Designing a minibinder against an archaeal TfoX N-terminal domain-containing protein

The target was a TfoX N-terminal domain-containing protein from Archaea, possibly a single domain of it. Its site combined strands and loops, with methionine, valine and aromatic side chains alongside several lysines and an arginine.

Target sequence: MILDQRAISLADLGLAVDILSDVKAKKMFGANAFAHQNKVFCMVAKTGEMVFKFDVQEVYDRMVTDFEAKPWSPTKRSFGNWLELPKTYCDDQDIILEWAALAHGSI

Starting binder, a helical design of 94 residues: SEEELEELKDDIEAALLQVALDNNLVDIPERGDELVDRIVRAYRRYLGRGPDEEGFIEVLRELFSEAFERHKELLAKAVREAIREYREERREEQ

Computed backbone of the complex, before any changes:
Amino acid sequence: MILDQRAISLADLGLAVDILSDVKAKKMFGANAFAHQNKVFCMVAKTGEMVFKFDVQEVYDRMVTDFEAKPWSPTKRSFGNWLELPKTYCDDQDIILEWAALAHGSI
Amino acid sequence: SEEELEELKDDIEAALLQVALDNNLVDIPERGDELVDRIVRAYRRYLGRGPDEEGFIEVLRELFSEAFERHKELLAKAVREAIREYREERREEQ
Repeated sequence: MILDQRAISLADLGLAVDILSDVKAKKMFGANAFAHQNKVFCMVAKTGEMVFKFDVQEVYDRMVTDFEAKPWSPTKRSFGNWLELPKTYCDDQDIILEWAALAHGSI
Repeated sequence: SEEELEELKDDIEAALLQVALDNNLVDIPERGDELVDRIVRAYRRYLGRGPDEEGFIEVLRELFSEAFERHKELLAKAVREAIREYREERREEQ
């Protein structure tokens, strides 16, 4: 059986955010987003990548450095403080939770 | 081509998503992907082989006012800019 990568990412991210407080799932223009206090902090993009917002610059810079993360740029657009979790970490639930918790905490 | 129209659809989705994220617009209709399909179909109908930008912008305002009256101008501007970037990219590739 072949599983859709988007569905796998959503299941894995959903597990991570399920333990975080006050999270609501939203569907937004092709993305499956998770919001805390009406602010989206992570989502699964239409194409399957997990992306996270880090509004604290020190956290953003650390994630870039420690994980070689890249700014999320699905087109030529610059998406603020959004980073894509590199594919090499997408099967590591502890890392998914770390990223989700840090993004959630930055709200 | 169908491939080029899918690229435009993706660009419009990204533009709308960026505006929504930048402005904390979390109250999005459940079928936002259907809205993007309607936008692409409207673009094809009004443009044929050339743009009627003012007529198309008015269609965008109407589509958004049913669900996003408060933000319709911001969302319509985002789509307009995405289409302009798409068209410029196509010309430069020729």

All structures and outcomes here were predicted by a model, and none was measured experimentally.

In the starting model, binder helix 1 laid Leu16, Leu17 and Leu21 against a surface that included target Met28, Phe29, Met43 and Trp82. The following loop touched target Asn38 and Phe29, while acidic residues in helices 1 and 4 paired with target Lys46, Lys76 and Arg77. A script chose each trial's changes and applied them to the parent sequence, meaning the best design so far.

1. D11N, L17Y and V36L together ranked worse than the starting sequence. Binder Leu17 had rested against target Met28 and Met43, whereas Asp11 and Val36 had only grazed the target. The variant could not be placed reliably, so its contacts were unknown. A bulky tyrosine with a polar tip may have fitted poorly against the methionines, but that change was not tested alone.

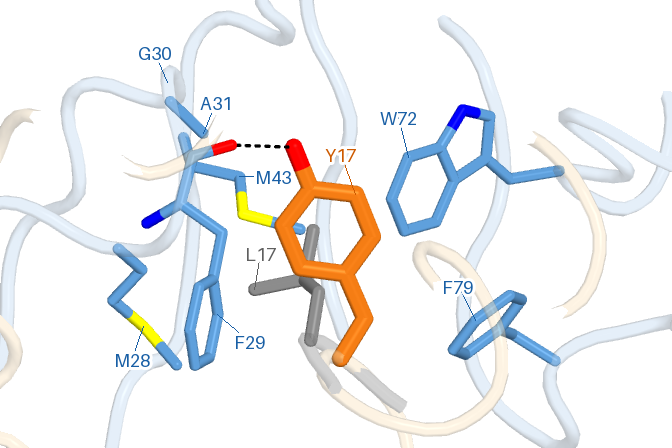
Binder change L17Y near target Met28, Phe29 and Met43, with the old side chain gray, the new one orange and target residues blue. Throughout, dashed lines are the polar contacts of just the one model drawn; the text follows the consensus of the predictions, so the two can differ.

2. With A15E, N24F and E89P, computed binding went down. Binder Ala15 had lightly touched target Arg77, and binder Asn24 had brushed target Asn38 and Lys39. Proline could not keep binder Glu89's salt bridge to target Lys76, and phenylalanine may have suited its polar neighbors poorly, but no dependable model of the complex emerged to settle the cause.

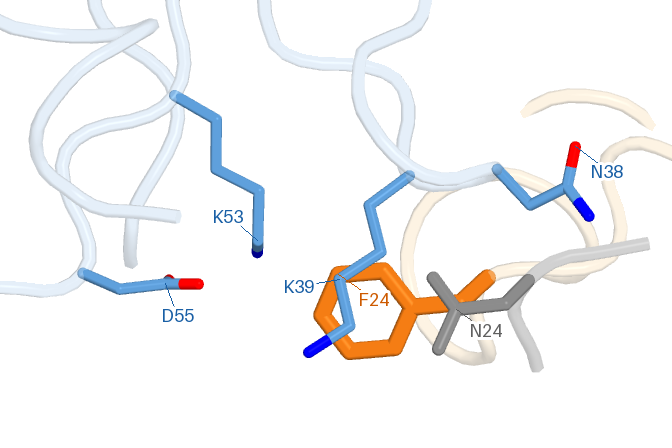
Binder change N24F beside target Asn38, Lys39, Lys53 and Asp55.

3. E13I, A15L and L25W gave a predicted loss. Isoleucine removed the charge that had paired binder Glu13 with target Lys46, while the other changes enlarged side chains that had scarcely reached target Arg77 and Met28. The missing salt bridge was a plausible contributor, although the new binding geometry was uncertain.

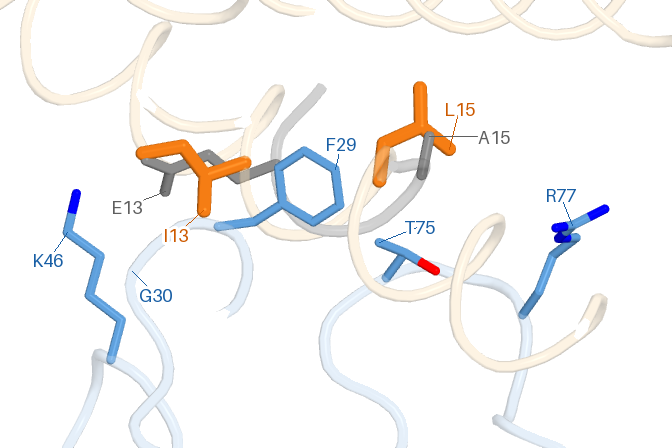
Binder changes E13I and A15L with target Phe29, Lys46, Thr75 and Arg77.

4. Predicted affinity decreased sharply with L25V, I28K and E30P. Binder Ile28 had packed against target Phe29, while Leu25 and Glu30 had made little or no steady contact. No trustworthy pose resulted. Putting a charged lysine at a hydrophobic contact, on an already basic site, seemed the likeliest problem, though proline could also have disturbed helix 2.

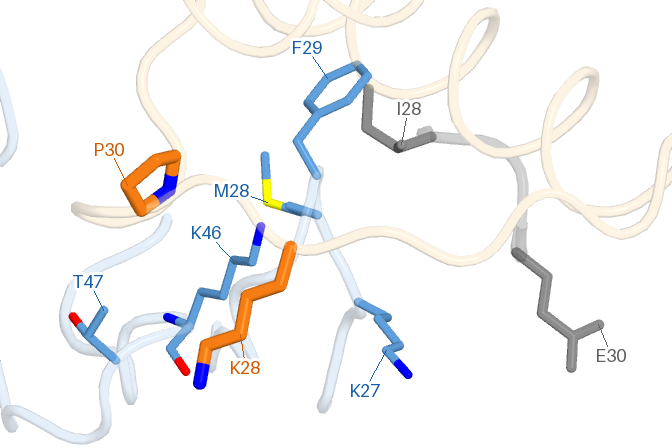
Binder changes I28K and E30P laid onto the earlier design's pose, near target Lys27, Met28 and Phe29.

5. L16W, I28W and A82W ranked far worse. Binder Leu16 and Ile28 had both leaned on target Phe29, and binder Ala82 had just reached target Arg77. Tryptophans at both 16 and 28 may have crowded the phenylalanine ring, but the variant's placement was too uncertain to show this.

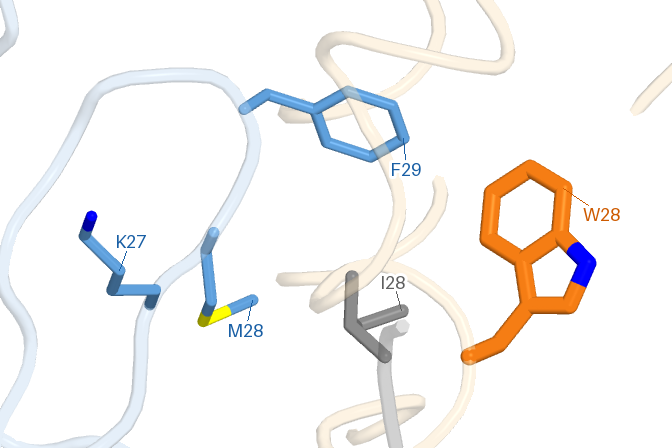
Binder change I28W next to target Lys27, Met28 and Phe29.

6. With A14G, N24D and L25I, computed binding went up, and this became the parent sequence. Binder Asp24 formed a salt bridge with target Lys39, which the neutral asparagine had only brushed. Binder Gly14 and Ile25 remained marginal contacts. Elsewhere, binder Val26 gained packing against target Lys26, while binder Leu17 left target Met43 and binder Gln18 lost its hydrogen bond to target Arg77. The new charge pair was the most plausible benefit, though it was not isolated.

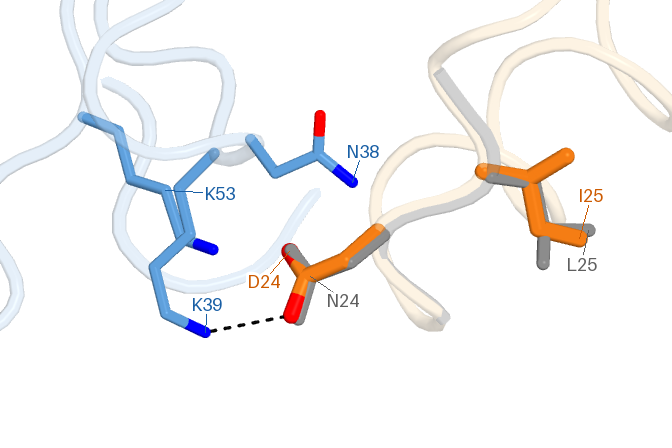
Binder changes N24D and L25I with target Asn38, Lys39 and Lys53.

7. L16R, D24E and E85D were computed to be strongly unfavorable. Arginine put a charge where binder Leu16 had met target Phe29. The other changes kept their charge but altered the reach of acids that had paired with target Lys39 and Arg77. Lost hydrophobic packing or mismatched salt bridges could have been responsible, and there was no reliable pose to distinguish them.

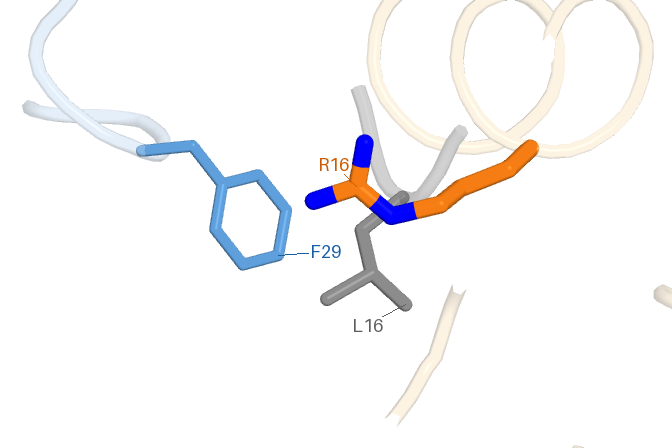
Binder change L16R beside target Phe29.

8. D11S, A15Y and I28V produced a predicted gain and were carried forward. Binder Tyr15 packed against target Thr75 and hydrogen-bonded to Arg77, which alanine had hardly reached. Binder Val28 kept the contacts with target Met28 and Phe29, and Ser11 made no steady contact. Binder Leu17 and Gln18 both picked up target Pro74, and the glutamine traded a hydrogen bond to the backbone of target Ser78 for one to Thr75. Fuller engagement of this target loop probably helped.

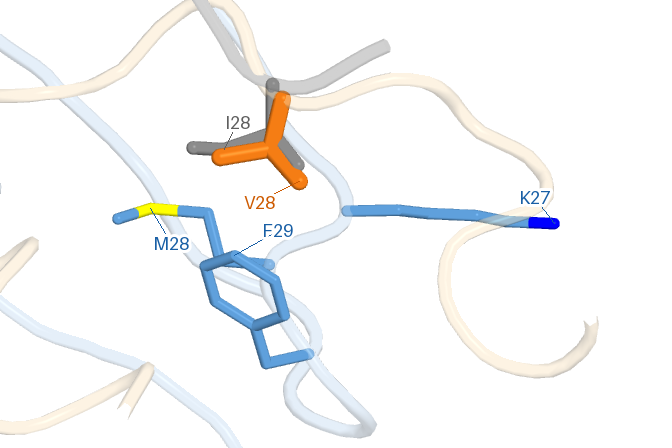
Binder change I28V near target Lys27, Met28 and Phe29.

9. D10Y, D24Y and E81Q ranked worse. The binder's new tyrosines still lay against target Lys46 and Lys39, but the salt bridges made by the aspartates were gone. Binder Gln81 only grazed target Arg77, with which glutamate had paired. Since every change removed an acid, the result suggested that packing against these basic residues was a poor substitute for charge pairing.

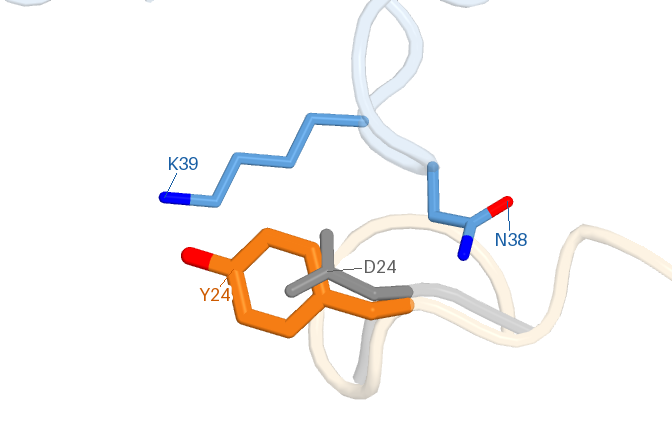
Binder change D24Y with target Asn38 and Lys39.

10. A large predicted loss followed Y15F, L21G and E81M. Binder Leu21 had nestled among target Val40, Met43, Trp72, Phe79 and Trp82, and glycine left no side chain to fill that space. This was probably costly, but the other changes also removed groups able to bond with target Arg77, and the complex could not be modelled with confidence.

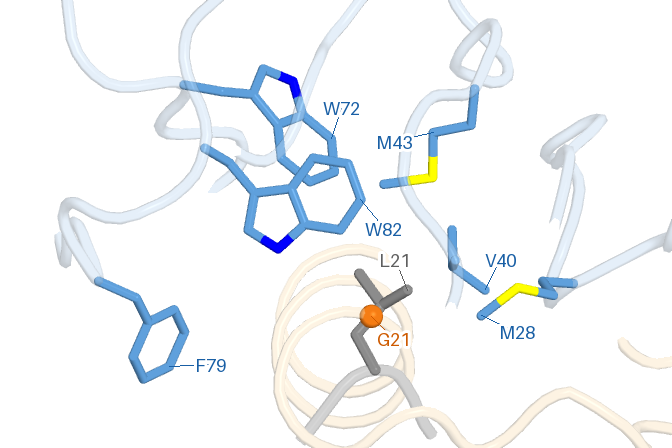
Binder change L21G among target Val40, Met43, Trp72, Phe79 and Trp82.

11. D22E, V26L and E89P left computed binding about level, so the parent sequence stayed. Binder Glu22 still touched target Phe79, and binder Leu26 kept target Asn38 while exchanging Lys26 for Met28. The salt bridges from binder positions 89 and 27 to target Lys76 and Lys26 disappeared, suggesting that they mattered little or that their loss was offset.

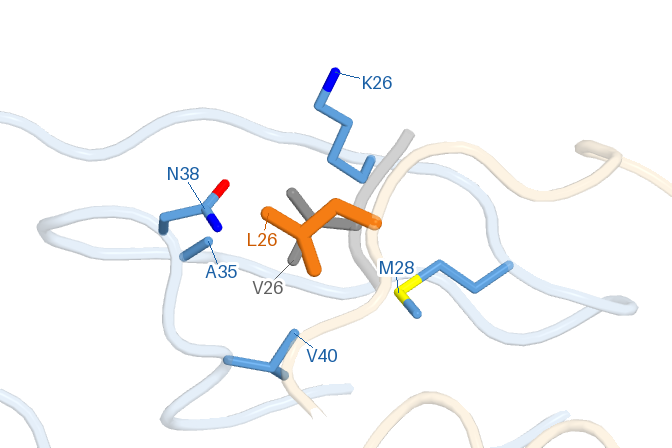
Binder change V26L near target Lys26, Met28 and Asn38.

12. Computed binding went down steeply with Q18Y, L21N and D24E. Binder Gln18 had fitted against target Pro74, Thr75 and Phe79, and binder Asp24 had paired with target Lys39. The new contacts could not be established. As with glycine at binder position 21, a polar asparagine there may have left the target's hydrophobic pocket poorly filled.

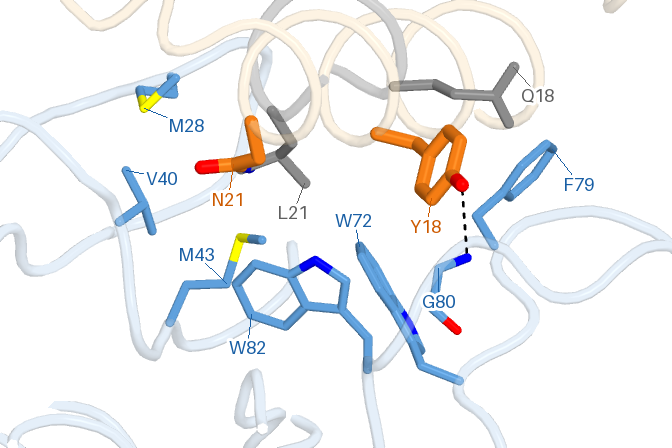
Binder changes L21N and Q18Y with target Val40, Met43, Phe79 and Trp82.

13. E13I, Y15D and P29Y ranked far worse. Binder Glu13's charge pairing with target Lys46 was no longer possible, and the Tyr15 ring that had covered target Thr75 was gone. Binder Pro29 had made no lasting contact. Aspartate at 15 might have seemed a match for target Arg77, but no convincing pose emerged to support such a pairing.

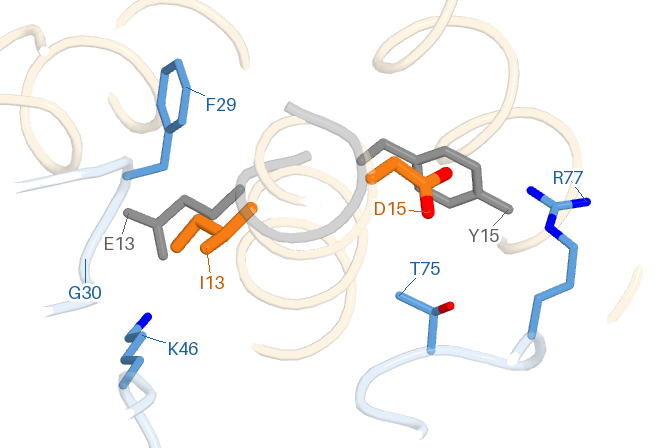
Binder changes E13I and Y15D near target Phe29, Lys46, Thr75 and Arg77.

14. Predicted affinity decreased with E13F, L16S and P29A. Binder Phe13 packed against target Phe29, Gly30 and Lys46 but could not form the salt bridge. Binder Ser16 still touched target Phe29, now joined by binder Leu75, and Ala29 skimmed target Lys27. The added packing apparently did not make up for the lost charge and the smaller, polar side chain at 16.

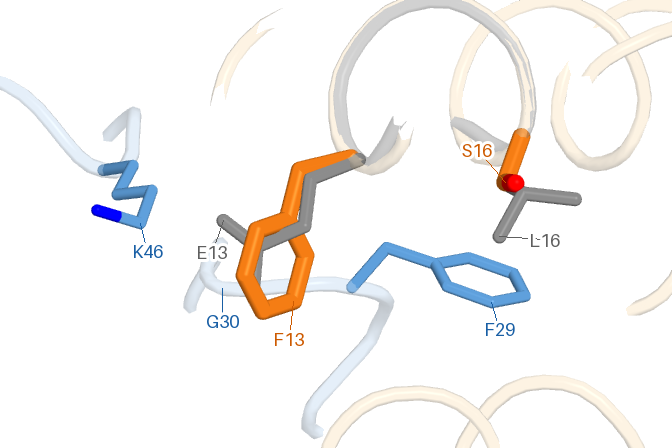
Binder changes E13F and L16S beside target Phe29, Gly30 and Lys46.

15. G14A, V26I and R90L made little difference to the ranking and were not kept. Binder Ala14 gained packing against target Pro74, binder Ile26 held target Asn38 but lost Lys26, and position 90 stayed out of steady contact. Binder Ala20 also lost its packing against target Phe29, and binder Asp27 its salt bridge to target Lys26. Small effects may have cancelled.

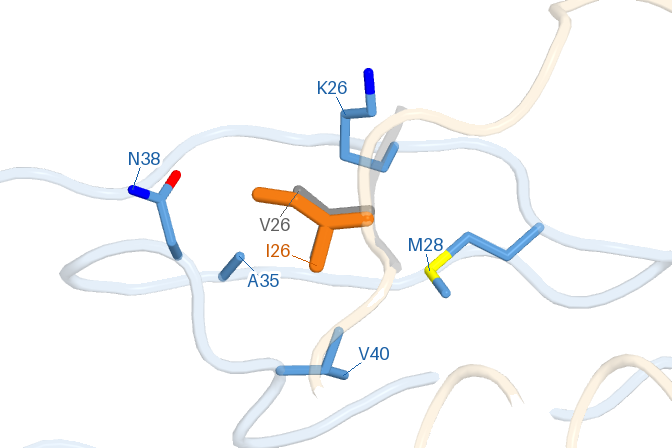
Binder change V26I with target Lys26, Met28 and Asn38.

16. E13A, Y15K and F56Q were computed to be unfavorable. Binder Ala13 lost the salt bridge to target Lys46 and hardly reached Phe29. Binder Lys15 made no steady contact, perhaps being repelled by target Arg77. Binder Leu17 and Gln18 also lost target Pro74, and the glutamine's hydrogen bond to target Thr75 broke. Binder position 56 lay outside the interface, so any effect there was presumably indirect.

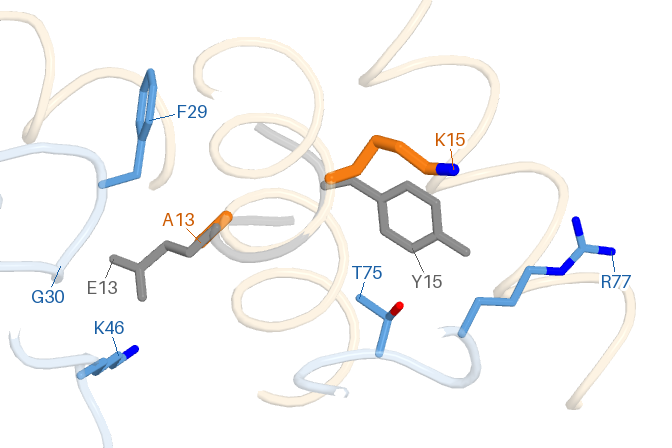
Binder changes E13A and Y15K with target Phe29, Lys46, Thr75 and Arg77.

17. Predicted affinity increased greatly with E13D, V26T and P29D, giving a new parent sequence. Binder Asp13 kept both the packing against target Phe29 and the salt bridge to Lys46. Binder Thr26, shaped like valine but bearing a hydroxyl, added a hydrogen bond to target Asn38 and contact with Met28. Binder Asp29 made a backbone-to-backbone hydrogen bond with target Lys27, possibly because replacing proline supplied an amide hydrogen or freed the loop. Binder Asp24 gained a backbone hydrogen bond with target Asn38, although binder Asp27 lost its salt bridge. A better-anchored loop was the likely explanation, with no single change isolated.

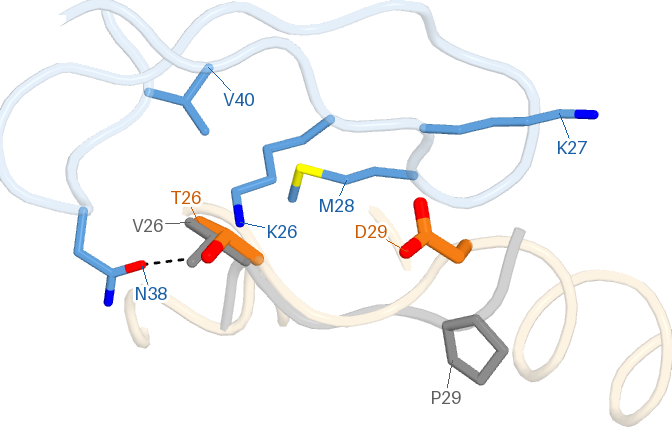
Binder changes V26T and P29D near target Lys26, Lys27, Met28 and Asn38.

18. Q18M, D33E and L63I brought a predicted loss. Binder Met18 preserved the packing against target Pro74, Thr75 and Phe79 but lacked glutamine's hydrogen bond to Thr75. Binder Leu17 shifted from target Pro74 to Ala31 and Trp72, while binder Glu33 and Ile63 had no steady target partners. The missing hydrogen bond may have loosened the hold on the target loop.

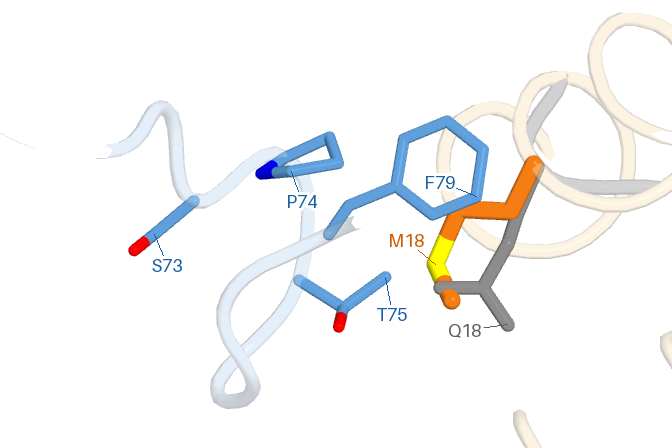
Binder change Q18M beside target Ser73, Pro74, Thr75 and Phe79.

19. G32S, L63I and E92R ranked far worse. Binder Ser32 gained packing against target Phe29 and a hydrogen bond to its backbone. However, binder Asp29 lost its backbone bond with target Lys27, and binder Thr26 lost target Met28. Serine may have displaced the neighboring loop, although indirect effects from binder Ile63 or Arg92, neither in steady contact with the target, could not be excluded.

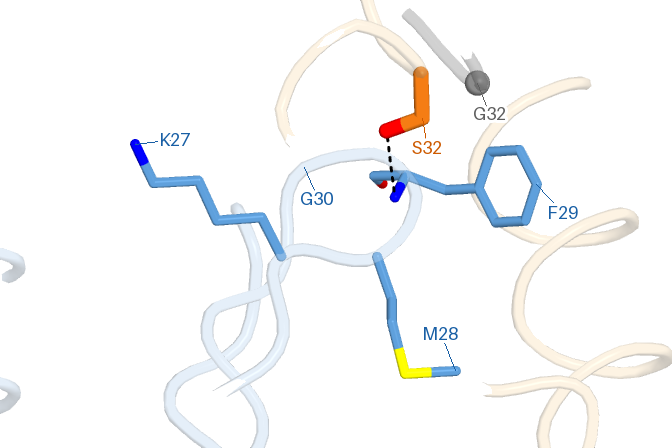
Binder change G32S with target Lys27, Met28, Phe29 and Gly30.

The best design came from trial 17. It carried D11S, E13D, A14G, A15Y, N24D, L25I, V26T, I28V and P29D, ranked far better than the start, and had a confidently predicted interface.

Final sequence: SEEELEELKDSIDGYLLQVALDNDITDVDERGDELVDRIVRAYRRYLGRGPDEEGFIEVLRELFSEAFERHKELLAKAVREAIREYREERREEQ

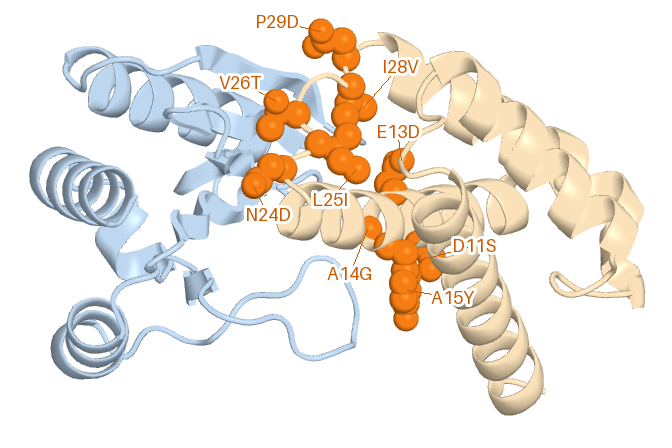
The whole final complex, with the target pale blue, the binder pale orange and side chains that differ from the start as orange spheres.

Overall, the predictions favored a hydrophobic center of moderately sized side chains: binder Leu16 and Val28 against target Phe29, binder Leu17 against target Met28 and Met43, and binder Leu21 among target Val40, Met43, Phe79 and Trp82. Around it they favored acids, with binder Asp10 and Asp13 facing target Lys46, binder Asp24 facing target Lys39, and binder Glu81 facing target Arg77. Hydrogen bonds completed the fit, from binder Tyr15, Gln18, Thr26 and the Asp29 backbone to target Arg77, Thr75, Asn38 and the Lys27 backbone, respectively.

Because changes came in groups, each positional preference remained an inference. With that caution, the predictions favored keeping binder Gly32 and avoiding charged, polar or oversized replacements in the center, glycine at 21, and uncharged substitutes for the acids facing target Lys39, Lys46 and Arg77.